Designing a nanobody against a DUF6950 domain-containing protein

The target is a DUF6950 domain-containing protein from Hyphomicrobiales, possibly a single domain of it: MRIKGWERELRLVVEKHIALPSAYGISDCYIIADDAVEAVTGKRMFTGARGYRTAAGAAKKLRKRGFLTVADAFAARFAEIPAMMAQRGDIGVIHQPNGDVTGGVFTGLGFFTRDGDRAVFLPCTDVARAFRVD

The starting nanobody, numbered sequentially along its chain like the target, is: EVQLVESGGGLVQAGGSLRLFCAASGFTISDDHMAWLRQAPGKRREWVALITTSGITHYADSVKDRFTISRDNAKNTVSLQMNSLKPEDTAIYFCARLDISNRALWGQGTQVTVSS

All structures and effects on binding described here are computed, and none has been measured.

Trial 1 makes D99E+N102H+R103E in the binder's CDR3. The starting design has no reliable placement on the target, so the old residues have no known partners. The combination is predicted to impair binding. The variant has no reliable placement either, leaving no contacts to explain the result, and the starting design remains the running best.

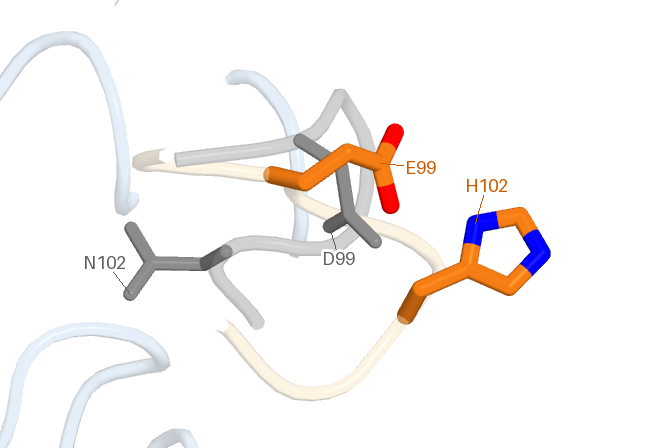
N102H and D99E, with no target residue near enough to draw; close-ups show old side chains in gray, new ones in orange and target residues in blue. Here and below, any dashes link polar atoms that lie close in one sampled model; the text goes by what most predictions agree on, which may be fewer bonds.

Trial 2 makes L50F in CDR2, where the leucine likewise has no known partner. This variant is more likely to bind, by the model, and becomes the running best. A defined complex now emerges, with Phe50 resting against Ile18 on a target helix. The broad aromatic ring plausibly covers this hydrophobic side chain better than leucine can.

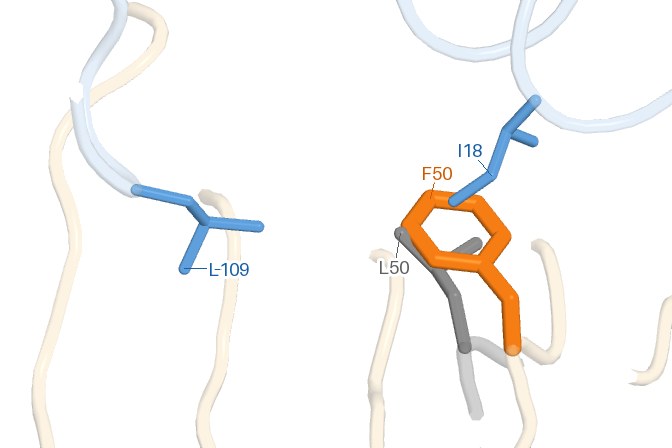
L50F with target Ile18 and Leu109.

Trial 3 makes L98W in CDR3. Leu98 lies against target Arg11, Val14, Gly108 and Leu109, and its backbone hydrogen-bonds to Arg11. The replacement is expected to reduce affinity sharply. The model can no longer place the binder with confidence, perhaps because the large indole fits poorly between the target's helix and loop.

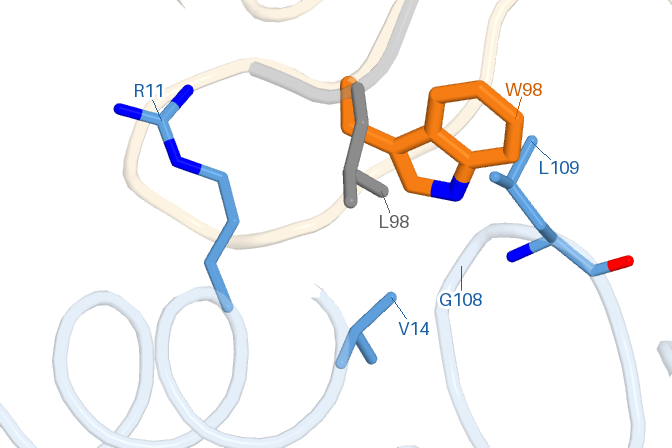
L98W overlaid on the earlier complex, with target Arg11, Val14, Gly108 and Leu109.

Trial 4 makes H58L in CDR2, where the histidine touches target Ala19. Binding is predicted to be impaired, and the placement becomes uncertain. Leucine might seem a natural neighbor for alanine, so that contact does not explain the loss; histidine's flat shape or polar nitrogens may matter.

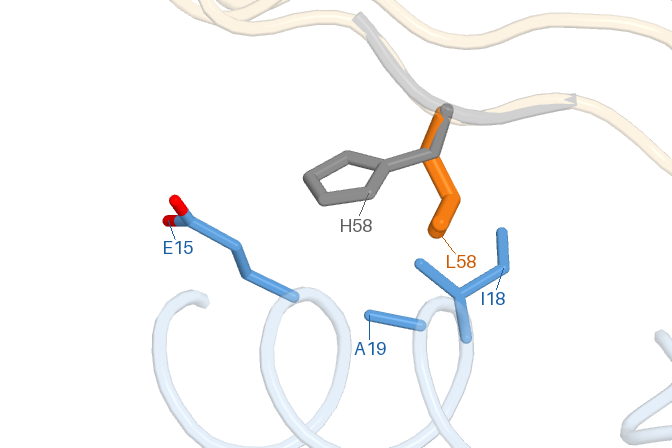
H58L overlaid on the earlier complex, with target Glu15, Ile18 and Ala19.

Trial 5 makes L98D, replacing the leucine that sits among target Arg11, Val14, Gly108 and Leu109. By the model, the variant is far less likely to bind. No dependable complex forms. Although Arg11 offers an opposite charge, the site is largely nonpolar, and stripping water from a carboxylate there is probably costly.

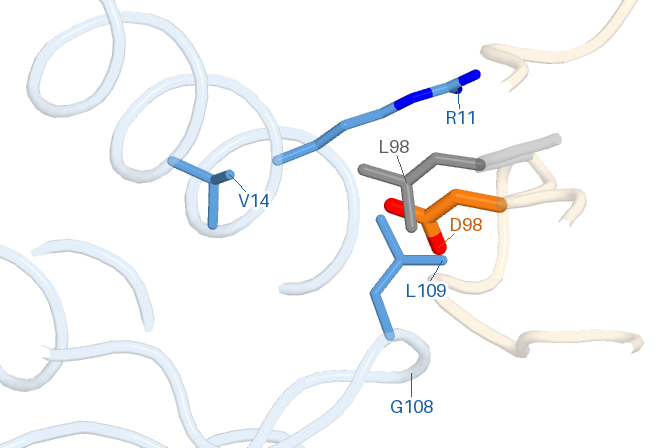
L98D with target Arg11, Val14, Gly108 and Leu109.

Trial 6 makes I100L+R103K+A104G in CDR3. Ile100 touches target Arg8, Arg103 lies against the similarly charged target Arg88, and Ala104 meets target Gly108 and Leu109. Together the replacements are predicted to impair binding severely. The binder's position is no longer resolved. Each change looks mild, but their effects cannot be separated.

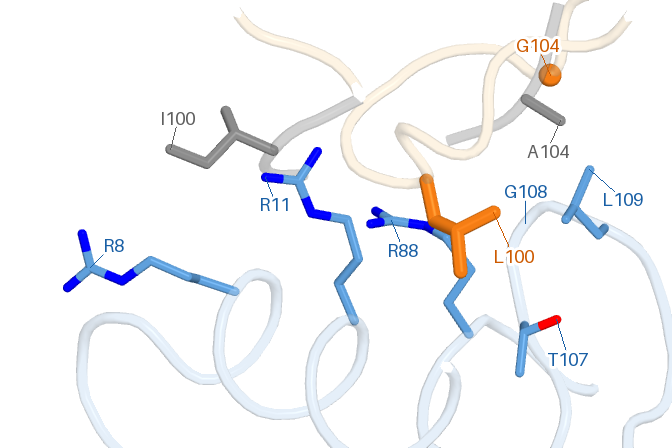
I100L and A104G overlaid on the earlier complex, with target Arg8, Arg11, Arg88, Gly108 and Leu109.

Trial 7 makes D31E+F50W+R103K, one replacement in each CDR. The backbone of Asp31 hydrogen-bonds to target Arg11, while Phe50 covers target Ile18 and Arg103 adjoins target Arg88. Affinity is expected to fall steeply, and no trustworthy arrangement remains. Tryptophan may be too large at position 50, though Lys103, shared with trial 6, is also a suspect.

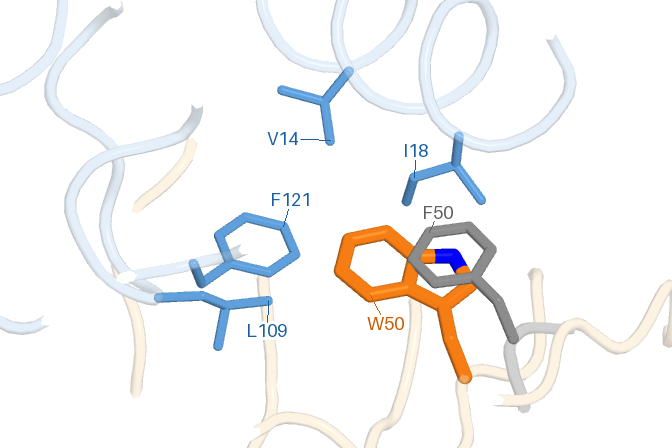
F50W with target Val14, Ile18, Leu109 and Phe121.

Trial 8 makes A104M in CDR3, where the alanine's methyl group meets target Gly108 and Leu109. A large impairment of binding is predicted. The complex becomes ill defined, which suggests that a residue so close to the target's loop has little room for a long side chain.

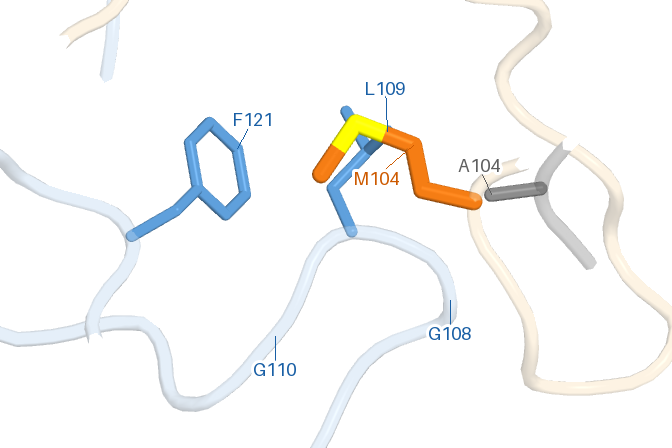
A104M overlaid on the earlier complex, with target Gly108, Leu109, Gly110 and Phe121.

Trial 9 makes H33D in CDR1. His33 leans on target Arg11 and hydrogen-bonds to target Glu15. The model rates this variant much less likely to bind and finds no secure position for it. Aspartate would bring a negative charge next to Glu15, and that repulsion may outweigh any attraction to Arg11.

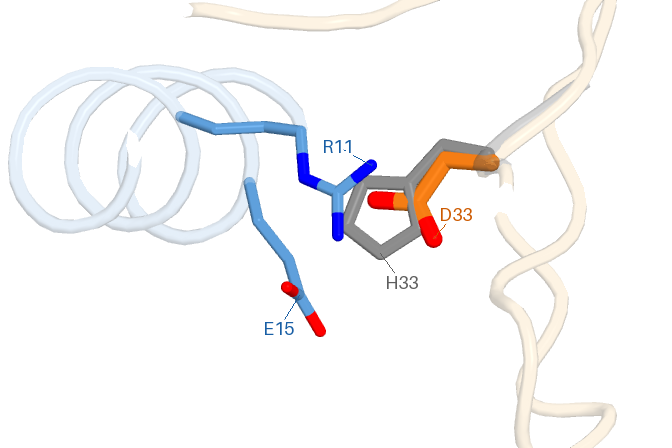
H33D overlaid on the earlier complex, with target Arg11 and Glu15.

Trial 10 makes D32Y+H33M+N102D. In CDR1, Asp32 grazes target Arg11, and His33 contacts target Arg11 and Glu15. In CDR3, Asn102 touches target Leu10 and hydrogen-bonds to the backbone of target Gly108 through both its side chain and its backbone. The set is expected to reduce affinity greatly. The docking becomes unreliable. Aspartate lacks asparagine's side-chain hydrogen-bond donor, a possible cause that this trial does not isolate.

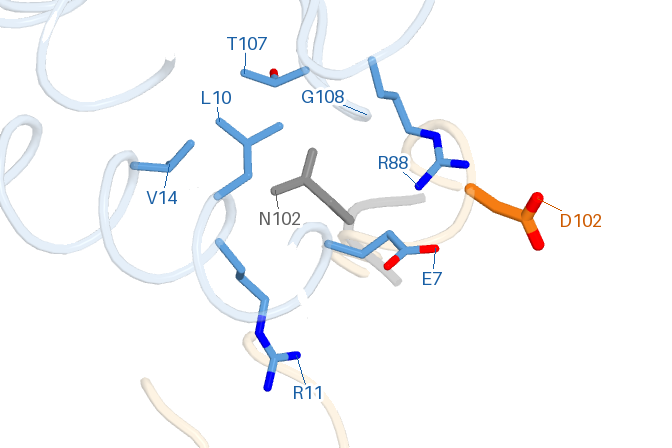
N102D overlaid on the earlier complex, with target Glu7, Leu10, Arg11, Arg88 and Gly108.

Trial 11 makes R103G, removing the side chain that lies against target Arg88 despite their like charges. This is predicted to impair binding heavily, and the model loses its confidence in the complex. Contact between the two arginines may be worth more than their repulsion costs, or glycine may leave CDR3 too flexible.

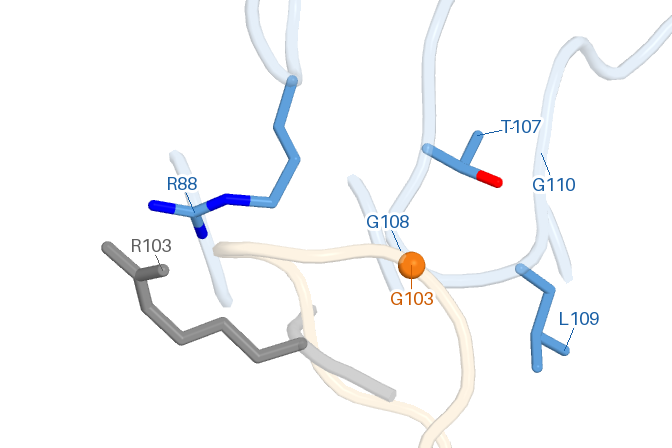
R103G overlaid on the earlier complex, with target Arg88, Thr107, Gly108 and Leu109.

Trial 12 makes H33I, replacing the histidine that touches target Arg11 and hydrogen-bonds to target Glu15. The replacement is expected to enhance affinity greatly and joins L50F in the running best. Ile33 gives up the hydrogen bond but nestles against both residues, probably using the hydrocarbon stretches of their side chains. Even charged residues offer nonpolar surface.

The wider interface also shifts. Binder Phe50 gains target Phe121, and binder Thr52 reaches target Ile18. Framework Trp47 trades its contacts with target Ile18 and Ala119 for one with Val120, while framework Arg44 leaves target Leu122. Some of the gain may come from this reseating.

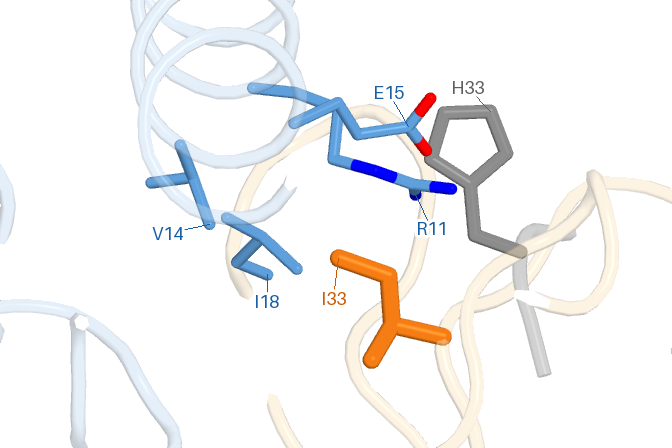
H33I with target Arg11, Val14, Glu15 and Ile18.

Trial 13 makes I100K in CDR3, where the isoleucine now only brushes target Glu7, Arg8 and Arg11. Predicted binding is essentially unchanged, so the running best keeps Ile100. Lysine makes the same glancing contacts, suggesting that this side chain contributes little to the interface.

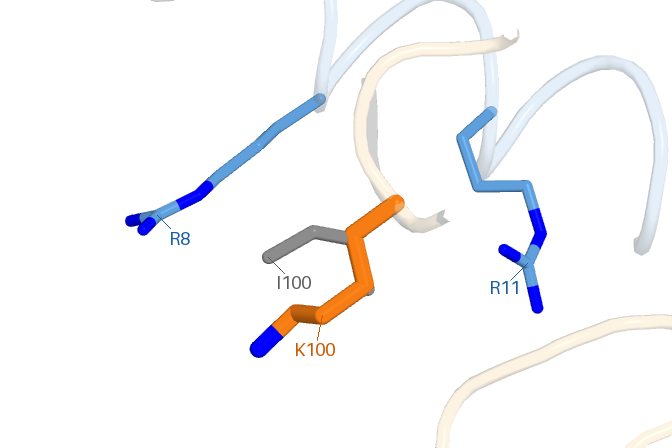
I100K with target Arg8 and Arg11.

Trial 14 makes H58N+L98W+N102D. His58 now touches target Ile18 and Arg118 and hydrogen-bonds to the target backbone at Ile18 and Ala119. Leu98 contacts target Gly108, Leu109 and Phe121 and keeps its backbone bond to Arg11. Asn102 lies against target Leu10 and Arg11 and bonds to the target backbone at Glu7 and Gly108. The variant is far less likely to bind, by the model, and cannot be placed reliably. Three well-connected residues change at once, so their shares of the loss are unknown.

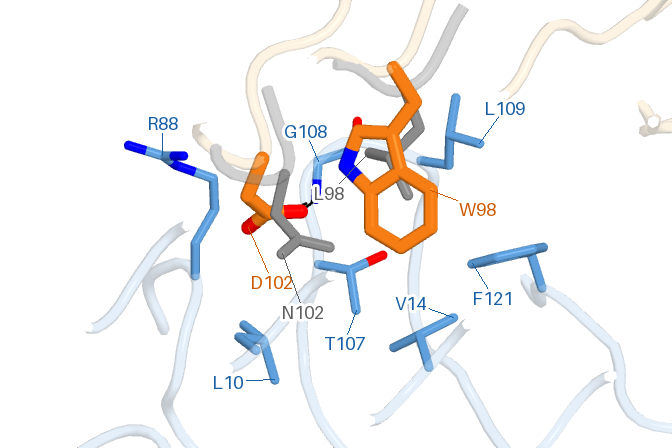
L98W and N102D with target Leu10, Val14, Gly108, Leu109 and Phe121.

Trial 15 makes L98W alone, at the leucine touching target Arg11, Gly108, Leu109 and Phe121. Once more, a steep drop in affinity is expected, with no dependable complex. Tryptophan appears to suit this site no better with Ile33 present, and it could by itself account for the result of trial 14.

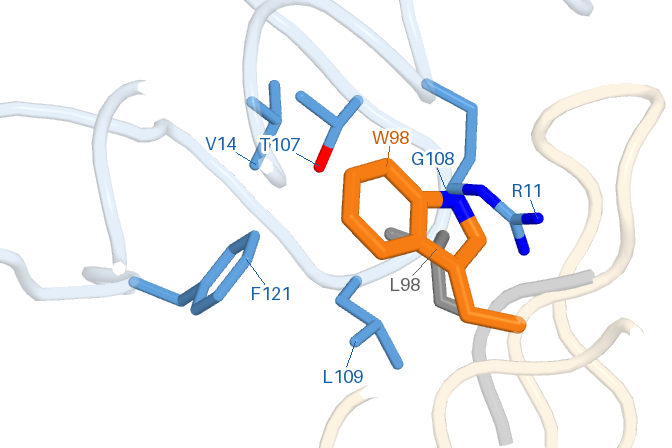
L98W with target Arg11, Val14, Gly108, Leu109 and Phe121.

Trial 16 makes Y59S+I100K+A104G. In CDR2, Tyr59 hydrogen-bonds through its backbone to target Arg118. Ile100 skims target Glu7, Arg8 and Arg11, and Ala104 rests on target Gly108. The combination is predicted to improve binding, and all three replacements enter the running best. Ser59 keeps the backbone bond, Lys100 stays peripheral, and Gly104 touches Gly108 only lightly. Framework Lys64 comes near target Arg118, a like charge. These contacts do not explain the gain. Since I100K alone made little difference, the two smaller residues may help the binder settle, but neither is tested alone.

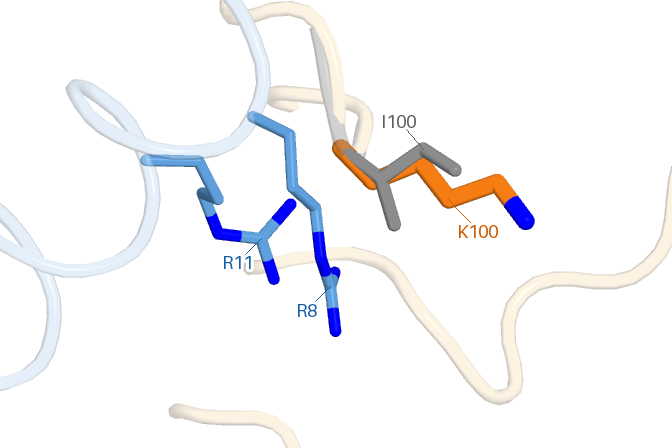
I100K with target Arg8 and Arg11.

Trial 17 makes F50L+T53S+L98W. Phe50 contacts target Ile18 and Phe121, Thr53 in CDR2 grazes target Arg11 and Glu15, and Leu98 meets target Arg11, Gly108, Leu109 and Phe121. By the model, binding becomes much less likely, although the complex stays defined. Leu50 and Ser53 keep the same partners, and Trp98 adds contact with target Val14 and Thr107. Elsewhere, binder Ala35, Trp47 and Asn102 gain contacts, but binder Thr52, Ile56 and Ser101 lose target Ile18, Ala19 and Glu7, respectively. The indole may lever the binder away from the helix, though F50L also undoes an earlier gain. A residue can touch more of the target in a design that fares worse.

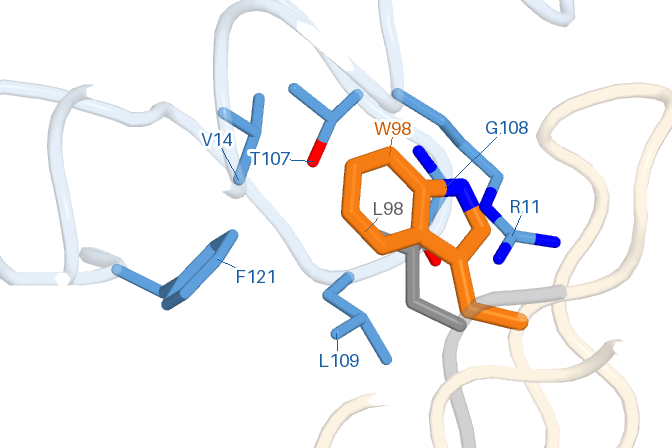
L98W with target Arg11, Val14, Thr107, Gly108, Leu109 and Phe121.

Trial 18 makes D32A+K100R+N102S. Asp32 lightly touches target Arg11, and Lys100 brushes target Glu7, Arg8 and Arg11. Asn102 contacts target Leu10 and Arg11 and bonds to the target backbone at Glu7 and Gly108. These replacements are predicted to impair binding severely, and the placement becomes uncertain. Serine may be too short to maintain asparagine's contacts, but the other two changes could contribute.

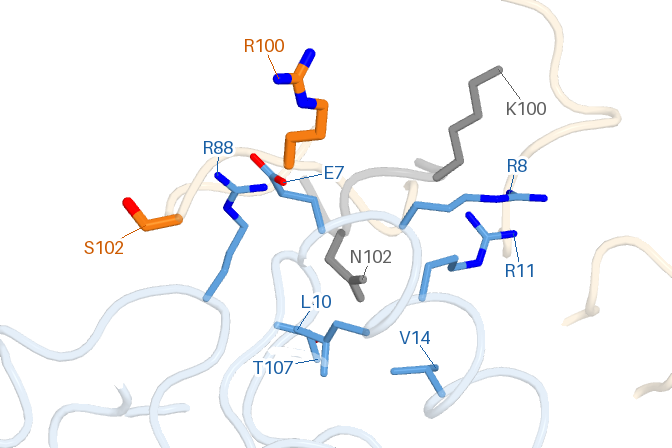
N102S and K100R overlaid on the earlier complex, with target Glu7, Arg8, Leu10, Arg11 and Arg88.

The best design overall comes from trial 16 and carries H33I+L50F+Y59S+I100K+A104G. It has a confidently modelled interface and is far more likely to bind than the starting design, by the model. Its sequence is: EVQLVESGGGLVQAGGSLRLFCAASGFTISDDIMAWLRQAPGKRREWVAFITTSGITHSADSVKDRFTISRDNAKNTVSLQMNSLKPEDTAIYFCARLDKSNRGLWGQGTQVTVSS

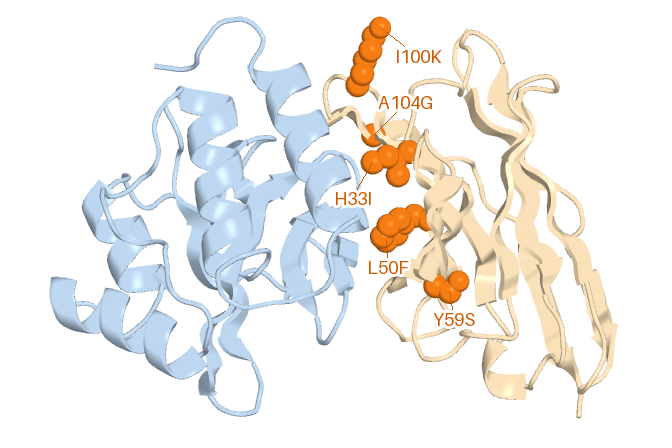
The final complex, with the target in pale blue, the binder in pale orange and the side chains that differ from the start as orange spheres.

Against this target, the predictions favor well-fitted hydrophobic side chains at three binder positions: isoleucine at 33 against target Arg11 and Glu15, phenylalanine at 50 against target Ile18 and Phe121, and leucine at 98 against target Gly108, Leu109 and Phe121. They also favor keeping His58 and Asn102, which hydrogen-bond to the target's backbone, and Arg103 beside target Arg88, although the evidence for Asn102 comes only from combined replacements. In the modelled complex, binder backbone atoms at 31, 98 and 99 hold target Arg11, and framework Arg44 and Asp61 form salt bridges with target Asp126 and Arg118.

Position 104 appears to need a small residue, while position 100 accepts either isoleucine or lysine. The predictions argue against aspartate at 33 or 98, tryptophan at 98, leucine at 58, glycine at 103 and methionine at 104.